# Fitting an antibody to the surface of SecB

The target is the protein-export protein SecB from Burkholderiales: MSDDLTPVFQIQRVYLKDLSLEQPNSPAILTSQEQPSVDIQLGVGMEQVADGVVEVTVTATVTTKLQDKTVFLVEAKQAGIFEIRNLPEDQMGAVVGIACPQIVYPYLRGNVADVIQRAGFPPVHLAEINFQAMYEQQQAAAQ

The starting binder is an antibody Fv: VH: EVKLVESGPELKKPGETVKISCKASGFTFTDYTINWVKQAPGKGLKWMGWIMTIVGAPTYADDFKGRFAFSLETSASTAYLQINNLKNEDTATYFCARSEIVDFGMEYWGQGTTLTVSS VL: DIVMTQAPATLSVTPGDRVSLSCRASQSVKYFLYWYQQKSHESPRLLLKYVKQLVSGIPSRFSGSGSGSDFTLTINSVEPEDVGMYYCQNGKFLSSTFGGGTKLEIK

Modelled complex:
């Protein structure tokens, strides 16, 4: 029925869109007893799929190195497809930039930890992310 | 019947921690948000924030970023409000209330939990 | 945050009076404006959604009007049971705030 003023928010799908693992210096690098450094890069993206339907993707890139040689590299993209209607533009931005990534991120954390463990390393657990703070910081920088 | 039942009254001293529960029934718990609202004695309503029940993702109003934590026990359809390092100004009634993820109209409210913080 | 300002702070009326309560937002909230009633020692009760949409079970003597940043709750003929506090709420995402309230009392 027409709830013309009522906001709509529906999760259509949450899925693993892309997953890659590389160990380019195995097996030789695995003989080292040195502690590797870990670098984690996170990104949030959005793509309109149809009228009122968007895909939000959270990407994690985890790189471990010993002195400039990569031990492993994991890139994972977790996506969610959302139907969102009857929201003003400013609220739409916040829902897409905060609520949608918050829903997607726990799945990404699970997948990243799992693939690193399957690669033969202790799992790397991505930290909790304050997407509200991240969004607010991005809004301030764009002014 | 949609119901939100909060835990009973609390009497605490400054510096202590309190954890207030809000048990939900009559709806699919993971489809909504749970809001927390503070009302100091003789004062108006103050929105503290909300938590998305599908993933346990909290959002806090500016005045409640710090000593306050929202959490869930999904298997028990229960939301929690924890207040750390209690202060006298935390004396209030605390309500939980249900809303939609993108609609903050709160049609269903708990009965409120009275917290008294005194030395 | 969007500041919600309600006036008057207290309104003393006689049963049968038509009364109007004001709510002003510091920025436009478009139609994301909600009204609540709170009787003494009770939880708040949602009266109106989206400025003027009456919630099921709420008496038709309650109505809402306004848009953008200026809103009014009207009680067409006040009844003794209407005594209590009335709050407006900005229901926009991430800026949800309540007004300071209007106390309705019987003379």
């Amino acid at each position: 029925m027409s709830d013309d003023l009522t906001p709509v928010f529906q999760i259509q799908r949450v899925y693993l869109k892309d997953l890659s693992l590389e160990q380019p210096n195995s097996p030789a690098i695995l003989t080292s007893q040195e502690q590797p450094s870990v670098d984690i890069q996170l990104g949030v993206g959005m793509e309109q799929v149809a009228d009122g339907v968007v895909e939000v993707t959270v990407t994690a890139t985890v790189t471990t190195k010993l002195q400039d040689k990569t031990v492993f590299l994991v890139e994972a993209k977790q996506a969610g497809i959302f139907e969102i209607r009857n929201l003003p533009e400013d609220q739409m931005g916040a829902v897409v930039g905060i609520a949608c990534p918050q829903i997607v991120y726990p799945y990404l954390r699970g997948n990243v930890a799992d693939v690193i463990q399957r690669a033969g390393f202790p799992p790397v657990h991505l930290a909790e992310i304050n997407f509200q703070a991240m969004y607010e910081q991005q809004q301030a920088a764009a002014q | 019947e949609v119901k939100l039942v909060e835990s009973g009254p609390e009497l605490k001293k400054p510096g202590e921690t309190v954890k207030i529960s809000c048990k939900a029934s009559g709806f699919t718990f993971t489809d909504y948000t749970i809001n927390w609202v503070k009302q100091a004695p003789g004062k108006g309503l103050k929105w503290m924030g909300w938590i998305m029940t599908i993933v346990g993702a909290p959002t806090y109003a500016d005045d409640f970023k710090g000593r306050f934590a929202f959490s869930l026990e999904t298997s028990a359809s229960t939301a929690y409000l924890q207040i750390n390092n209690l202060k006298n100004e935390d004396t209030a009634t605390y309500f939980c209330a249900r809303s939609e993820i993108v609609d903050f109209g709160m049609e269903y409210w708990g009965q409120g939990t009275t917290l008294t913080v005194s030395s | 945050d969007i500041v919600m300002t309600q006036a008057p702070a207290t309104l003393s009326v006689t049963p049968g009076d038509r009364v109007s309560l004001s709510c002003r937002a510091s920025q436009s909230v478009k139609y994301f404006l909600y009204w609540y009633q709170q009787k003494s020692h009770e939880s708040p009760r949602l009266l109106l959604k989206y400025v003027k949409q009456l919630v099921s079970g709420i008496p038709s003597r309650f109505s809402g009007s306004g848009s953008g940043s200026d809103f009014t709750l009207t009680i067409n003929s006040v009844e003794p049971e209407d005594v209590g506090m009335y709050y407006c709420q900005n229901g926009k995402f991430l800026s949800s705030t309540f007004g300071g309230g209007t106390k309705l009392e019987i003379k």

The site on SecB combines an N-terminal stretch (L5 to F9), a loop (N86 to P88), a helical surface from D90 to P106, and the helical residues Q132 and E136. Numbering runs sequentially along each chain, without a standard antibody scheme. Every structure here is modeled, and every binding outcome is a prediction drawn from that model, not a measurement. Each mutant is compared with the parent, the best design so far.

## The helical surface and the neighboring loop

Problem: Heavy-chain V55 rests on SecB I103 and P106, while light-chain K92 forms a salt bridge with SecB D90 and touches Q91. What happens with heavy-chain V to L at position 55 plus light-chain K to L at position 92?

Solution: The mutant is predicted to bind far more weakly, and the parent stays. No reliable pose emerges, so crowding at position 55 and a poorly suited leucine at position 92 are both only guesses.

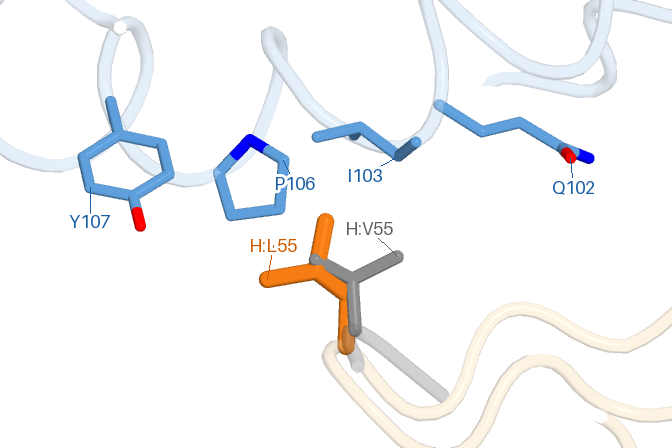
Heavy-chain V to L at position 55 is shown with the old side chain gray, the new one orange, and SecB Q102, I103, P106 and Y107 blue. Dashes in these pictures mark polar contacts in a single prediction; the description keeps to bonds found in a majority of the models.

Problem: Light-chain L94, in CDR-L3, lies against SecB I98 and Q132. How does L to F at position 94 fare?

Solution: It underperforms in silico and is dropped. The modeled complex is too uncertain to read, though a rigid ring may be too bulky here.

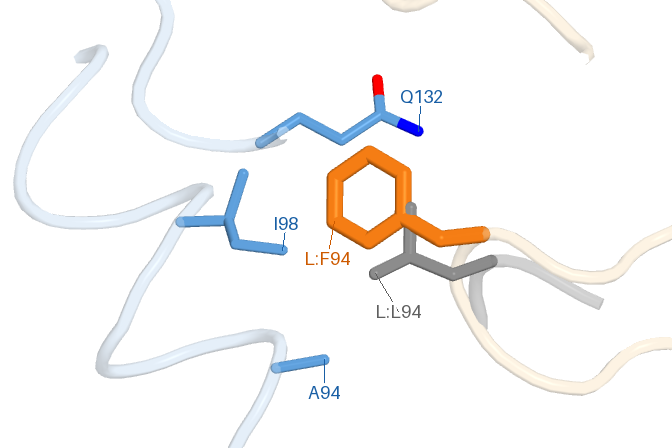
Light-chain L to F at position 94 appears beside SecB A94, I98 and Q132.

Problem: Heavy-chain V55 touches SecB I103 and P106, and light-chain K30 touches SecB P88. What follows from heavy-chain V to T at position 55 with light-chain K to P at position 30?

Solution: Predicted binding is about the same, so the parent remains. Heavy-chain T55 meets SecB Q102 and I103, heavy-chain M52 loses Q102, and light-chain P30 still reaches P88. Threonine shares valine's size and branching, which may explain the tolerance.

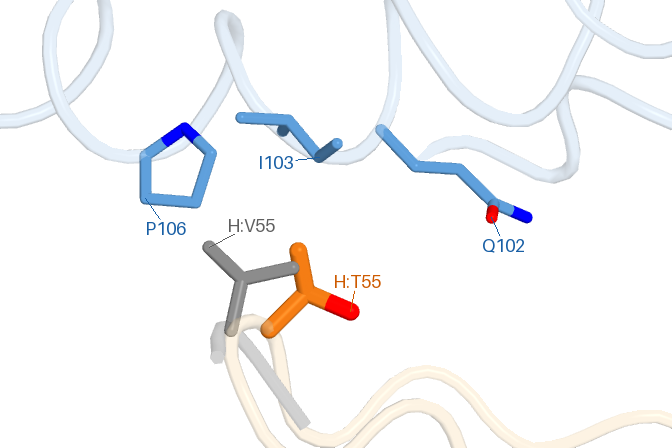
Heavy-chain V to T at position 55 is drawn with SecB Q102, I103 and P106.

Problem: Light-chain F32, in CDR-L1, sits among SecB P7, P88 and Q91. What does F to Y at position 32 do?

Solution: Expected affinity hardly moves, and the substitution is not kept. The tyrosine holds on to SecB P88 and hydrogen-bonds to the N86 backbone, but leaves P7 and Q91. The new bond plausibly just offsets the lost packing.

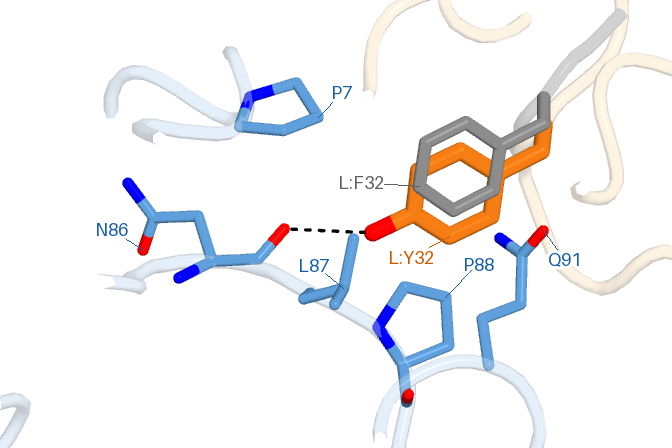
Light-chain F to Y at position 32 appears with SecB P7, N86, P88 and Q91.

Problem: Heavy-chain M52, in CDR-H2, nestles against SecB A99, Q102 and I103. How does the interface respond to M to D at position 52?

Solution: The substitution is expected to reduce affinity sharply and is discarded. There is no trustworthy pose to inspect, but a short, charged side chain probably pays heavily to shed water against this largely nonpolar patch.

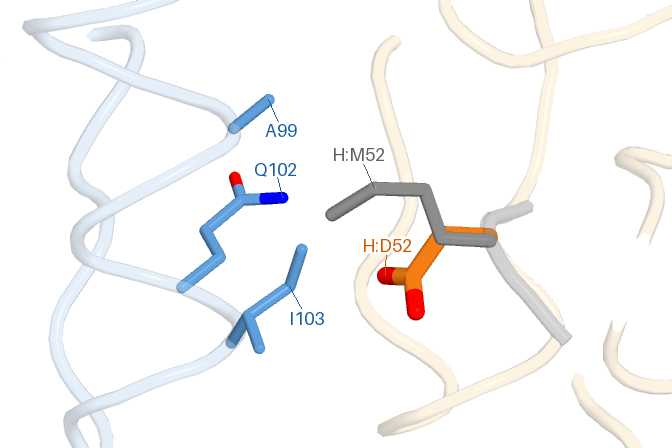
Heavy-chain M to D at position 52 is shown against SecB A99, Q102 and I103.

## Around SecB I98 and Q132

Problem: Light-chain K92 pairs with SecB D90 and touches Q91, while light-chain L94 contacts SecB I98 and Q132. What comes of K to G at position 92 together with L to N at position 94?

Solution: This mutant is predicted to bind more tightly and becomes the parent. The salt bridge is gone, the glycine only grazes SecB Q91, and the asparagine keeps I98. SecB Q132 now meets heavy-chain T59 and hydrogen-bonds to the backbone of heavy-chain Y60. Less favorably, heavy-chain D62 nears the like-charged SecB E136, and light-chain Y50 loses SecB T6. A trimmer CDR-L3 may let the heavy chain settle closer, though neither substitution can be credited alone.

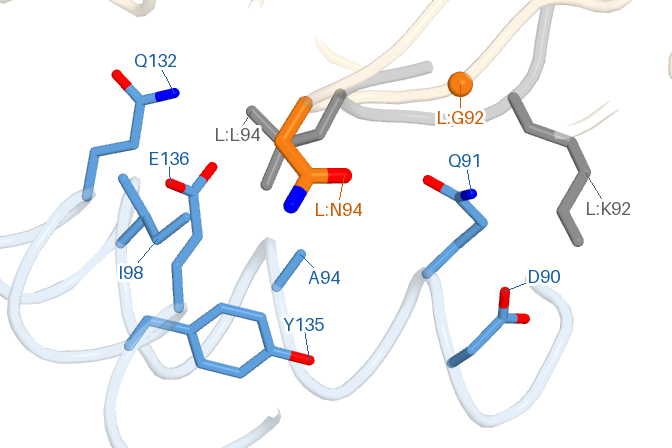
Light-chain K to G at position 92 and L to N at position 94 appear with SecB D90, Q91, I98 and Q132.

Problem: In this parent, heavy-chain V55 touches SecB I103 and light-chain N94 touches SecB I98. What about heavy-chain V to S at position 55 with light-chain N to F at position 94?

Solution: The pair is predicted to impair binding severely and is set aside. The binder cannot be placed with confidence. Phenylalanine is a suspect, given its earlier showing alone at position 94, but the small serine may also give up useful packing.

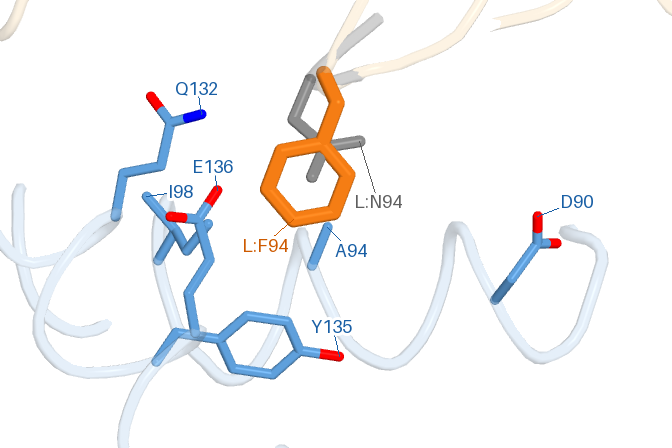
Light-chain N to F at position 94 is drawn near SecB A94, I98, Q132 and Y135.

Problem: Heavy-chain T59 lies against SecB Q132, and light-chain Y50 against SecB P7. What is the effect of heavy-chain T to I at position 59 plus light-chain Y to F at position 50?

Solution: The mutant outperforms the parent in silico, and both substitutions carry forward. Each residue keeps its partner, so the contacts do not explain the gain. Both changes remove a hydroxyl, which might make burial less costly.

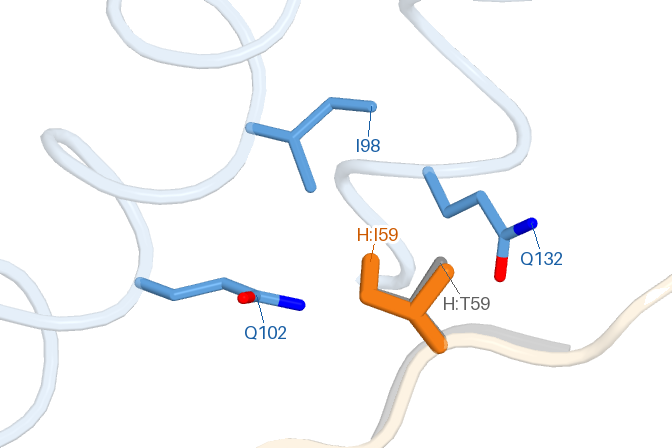
Heavy-chain T to I at position 59 is shown beside SecB I98, Q102 and Q132.

Problem: Heavy-chain I59, in CDR-H2, contacts SecB Q132. Where does I to Y at position 59 lead?

Solution: Tyrosine is expected to enhance affinity, and this mutant becomes the parent. The ring retains SecB Q132 and extends to I98. Elsewhere, heavy-chain F104 picks up SecB L87 and light-chain N94 picks up SecB A94. The longer aromatic side chain probably helps by spanning two parts of the site.

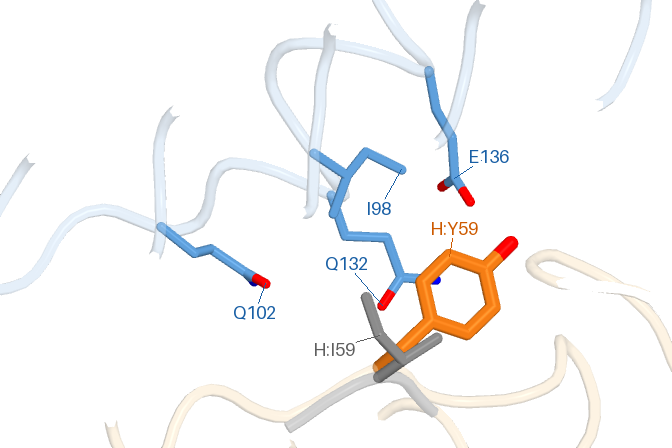
Heavy-chain I to Y at position 59 appears with SecB I98, Q102, Q132 and E136.

## The N-terminal stretch and the nearby helix

Problem: Light-chain Y31 hydrogen-bonds to the SecB backbone at L5 and N86. How does Y to W at position 31 compare?

Solution: The two perform about equally in silico, so tyrosine stays. Tryptophan keeps the bond to SecB L5 and lies against both L5 and N86, while heavy-chain Y59 gains a hydrogen bond to SecB E136. These gains seem only to balance the lost N86 bond, or else the position matters little.

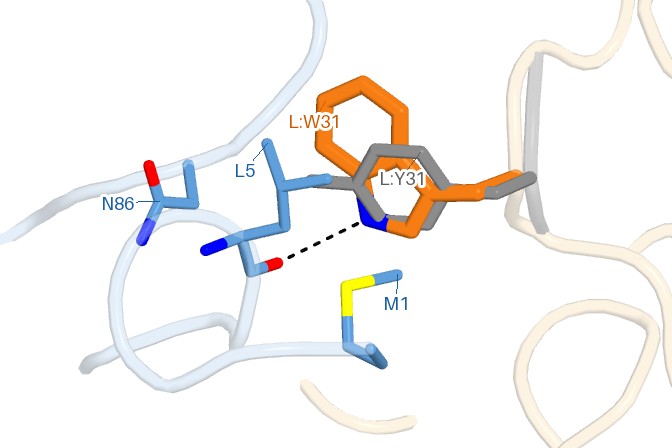
Light-chain Y to W at position 31 is drawn with SecB M1, L5 and N86.

Problem: Light-chain Y31 bonds to the backbone of SecB L5 and N86, and light-chain F50 covers SecB P7. What results from Y to F at position 31 with F to Y at position 50?

Solution: The mutant is predicted to bind more weakly, leaving the parent in place. Light-chain F31 touches SecB L5 but makes neither hydrogen bond, and light-chain Y50 still covers P7. The cost could come from removing one hydroxyl, restoring the other, or both.

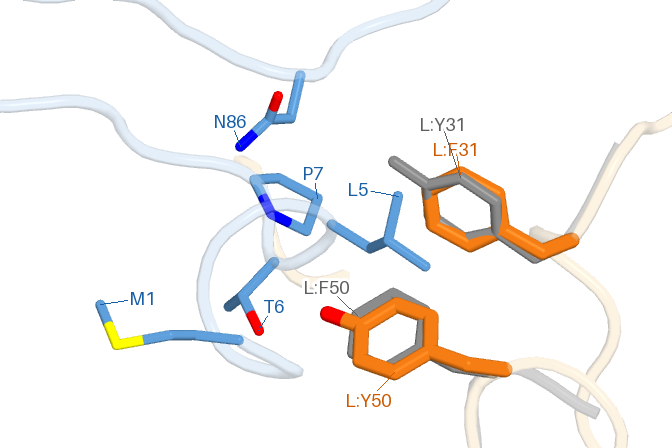
Light-chain Y to F at position 31 and F to Y at position 50 appear near SecB L5, T6, P7 and N86.

Problem: Heavy-chain V102, in CDR-H3, sits among SecB P7, V8, F9 and L87. What does V to L at position 102 bring?

Solution: Leucine is predicted to impair binding and is not adopted. It keeps SecB F9 and L87 and reaches V95, but leaves P7 and V8. Light-chain F50 gains SecB L5, yet light-chain Y31 loses its bond to that residue, and heavy-chain V55 loses SecB Q102 and P106. Such distant changes suggest that the longer side chain shifts the whole binder.

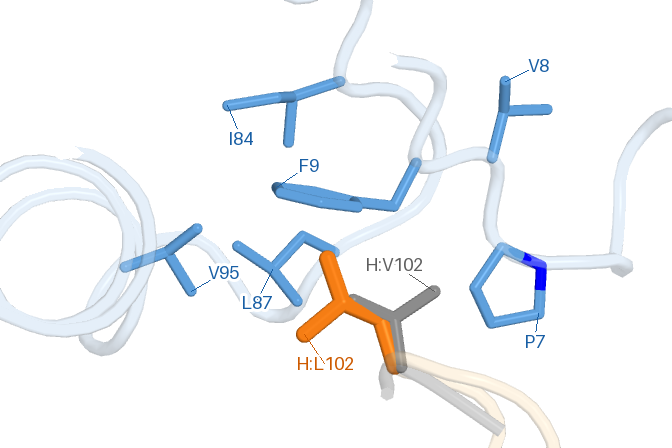
Heavy-chain V to L at position 102 is shown among SecB P7, V8, F9, L87 and V95.

Problem: The backbone of heavy-chain P58 hydrogen-bonds to SecB Q102. Light-chain F93 makes a backbone bond to SecB Q91 and lies across A94, V95, I98 and A99. What happens with heavy-chain P to E at position 58 and light-chain F to L at position 93?

Solution: The mutant underperforms badly in silico and is dropped, with no dependable pose. Leucine may cover the helix less fully, or glutamate may loosen a loop that proline stiffens. The pairing cannot separate the two.

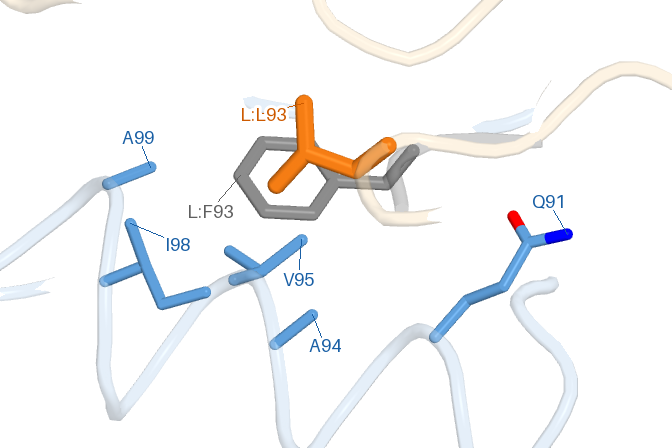
Light-chain F to L at position 93 appears against SecB Q91, A94, V95, I98 and A99.

Problem: Light-chain Y31 reaches the backbone of SecB L5 and N86 through hydrogen bonds. What does Y to N at position 31 change?

Solution: Predicted affinity is essentially unchanged, and the parent stands. The asparagine makes no lasting contact with SecB, so tyrosine's bonds apparently add little on balance. That hints, without proof, that position 50 contributes to the loss when positions 31 and 50 change together.

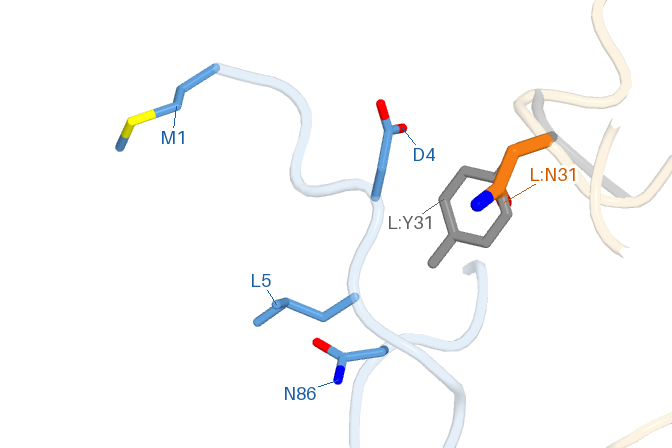
Light-chain Y to N at position 31 is drawn with SecB M1, D4, L5 and N86.

## The whole interface

The best design carries heavy-chain Y59 and light-chain F50, G92 and N94, and is predicted to bind far more tightly than the starting antibody, with a confidently modeled interface.

Its sequence is: VH: EVKLVESGPELKKPGETVKISCKASGFTFTDYTINWVKQAPGKGLKWMGWIMTIVGAPYYADDFKGRFAFSLETSASTAYLQINNLKNEDTATYFCARSEIVDFGMEYWGQGTTLTVSS VL: DIVMTQAPATLSVTPGDRVSLSCRASQSVKYFLYWYQQKSHESPRLLLKFVKQLVSGIPSRFSGSGSGSDFTLTINSVEPEDVGMYYCQNGGFNSSTFGGGTKLEIK

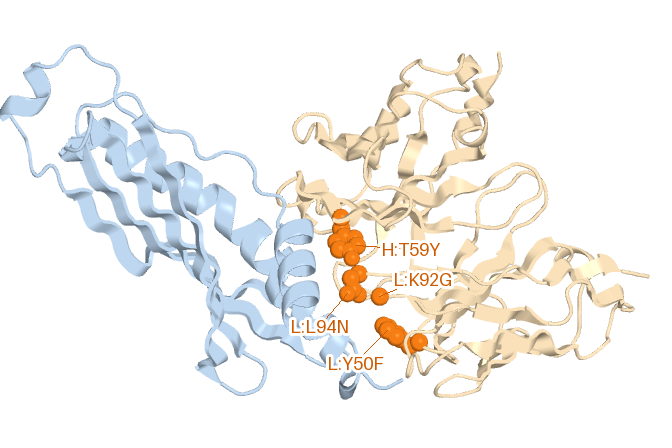
The final complex shows SecB in pale blue and the binder in pale orange, with side chains that differ from the start as orange spheres.

The predictions favor a closely fitted nonpolar core. Heavy-chain M52 and light-chain F93 cover the SecB helical surface, with a valine-sized, branched residue at heavy-chain position 55. Heavy-chain I101, V102 and F104, along with light-chain F32, cover the patch around SecB P7, F9 and L87.

Around that core, they favor tyrosine at heavy-chain position 59 to span SecB I98 and Q132. Light-chain glycine at 92, asparagine at 94 and phenylalanine at 50 are also preferred, though each wins only as part of a pair. Light-chain position 31 accepts tyrosine, tryptophan or asparagine, and the salt bridge to SecB D90 appears dispensable.

The predictions argue against aspartate at heavy-chain position 52, and against extra bulk at heavy-chain position 102 or light-chain position 94. Replacing heavy-chain P58 and light-chain F93 together is also disfavored. On this modeled surface, fit seems to count for more than an added hydrogen bond.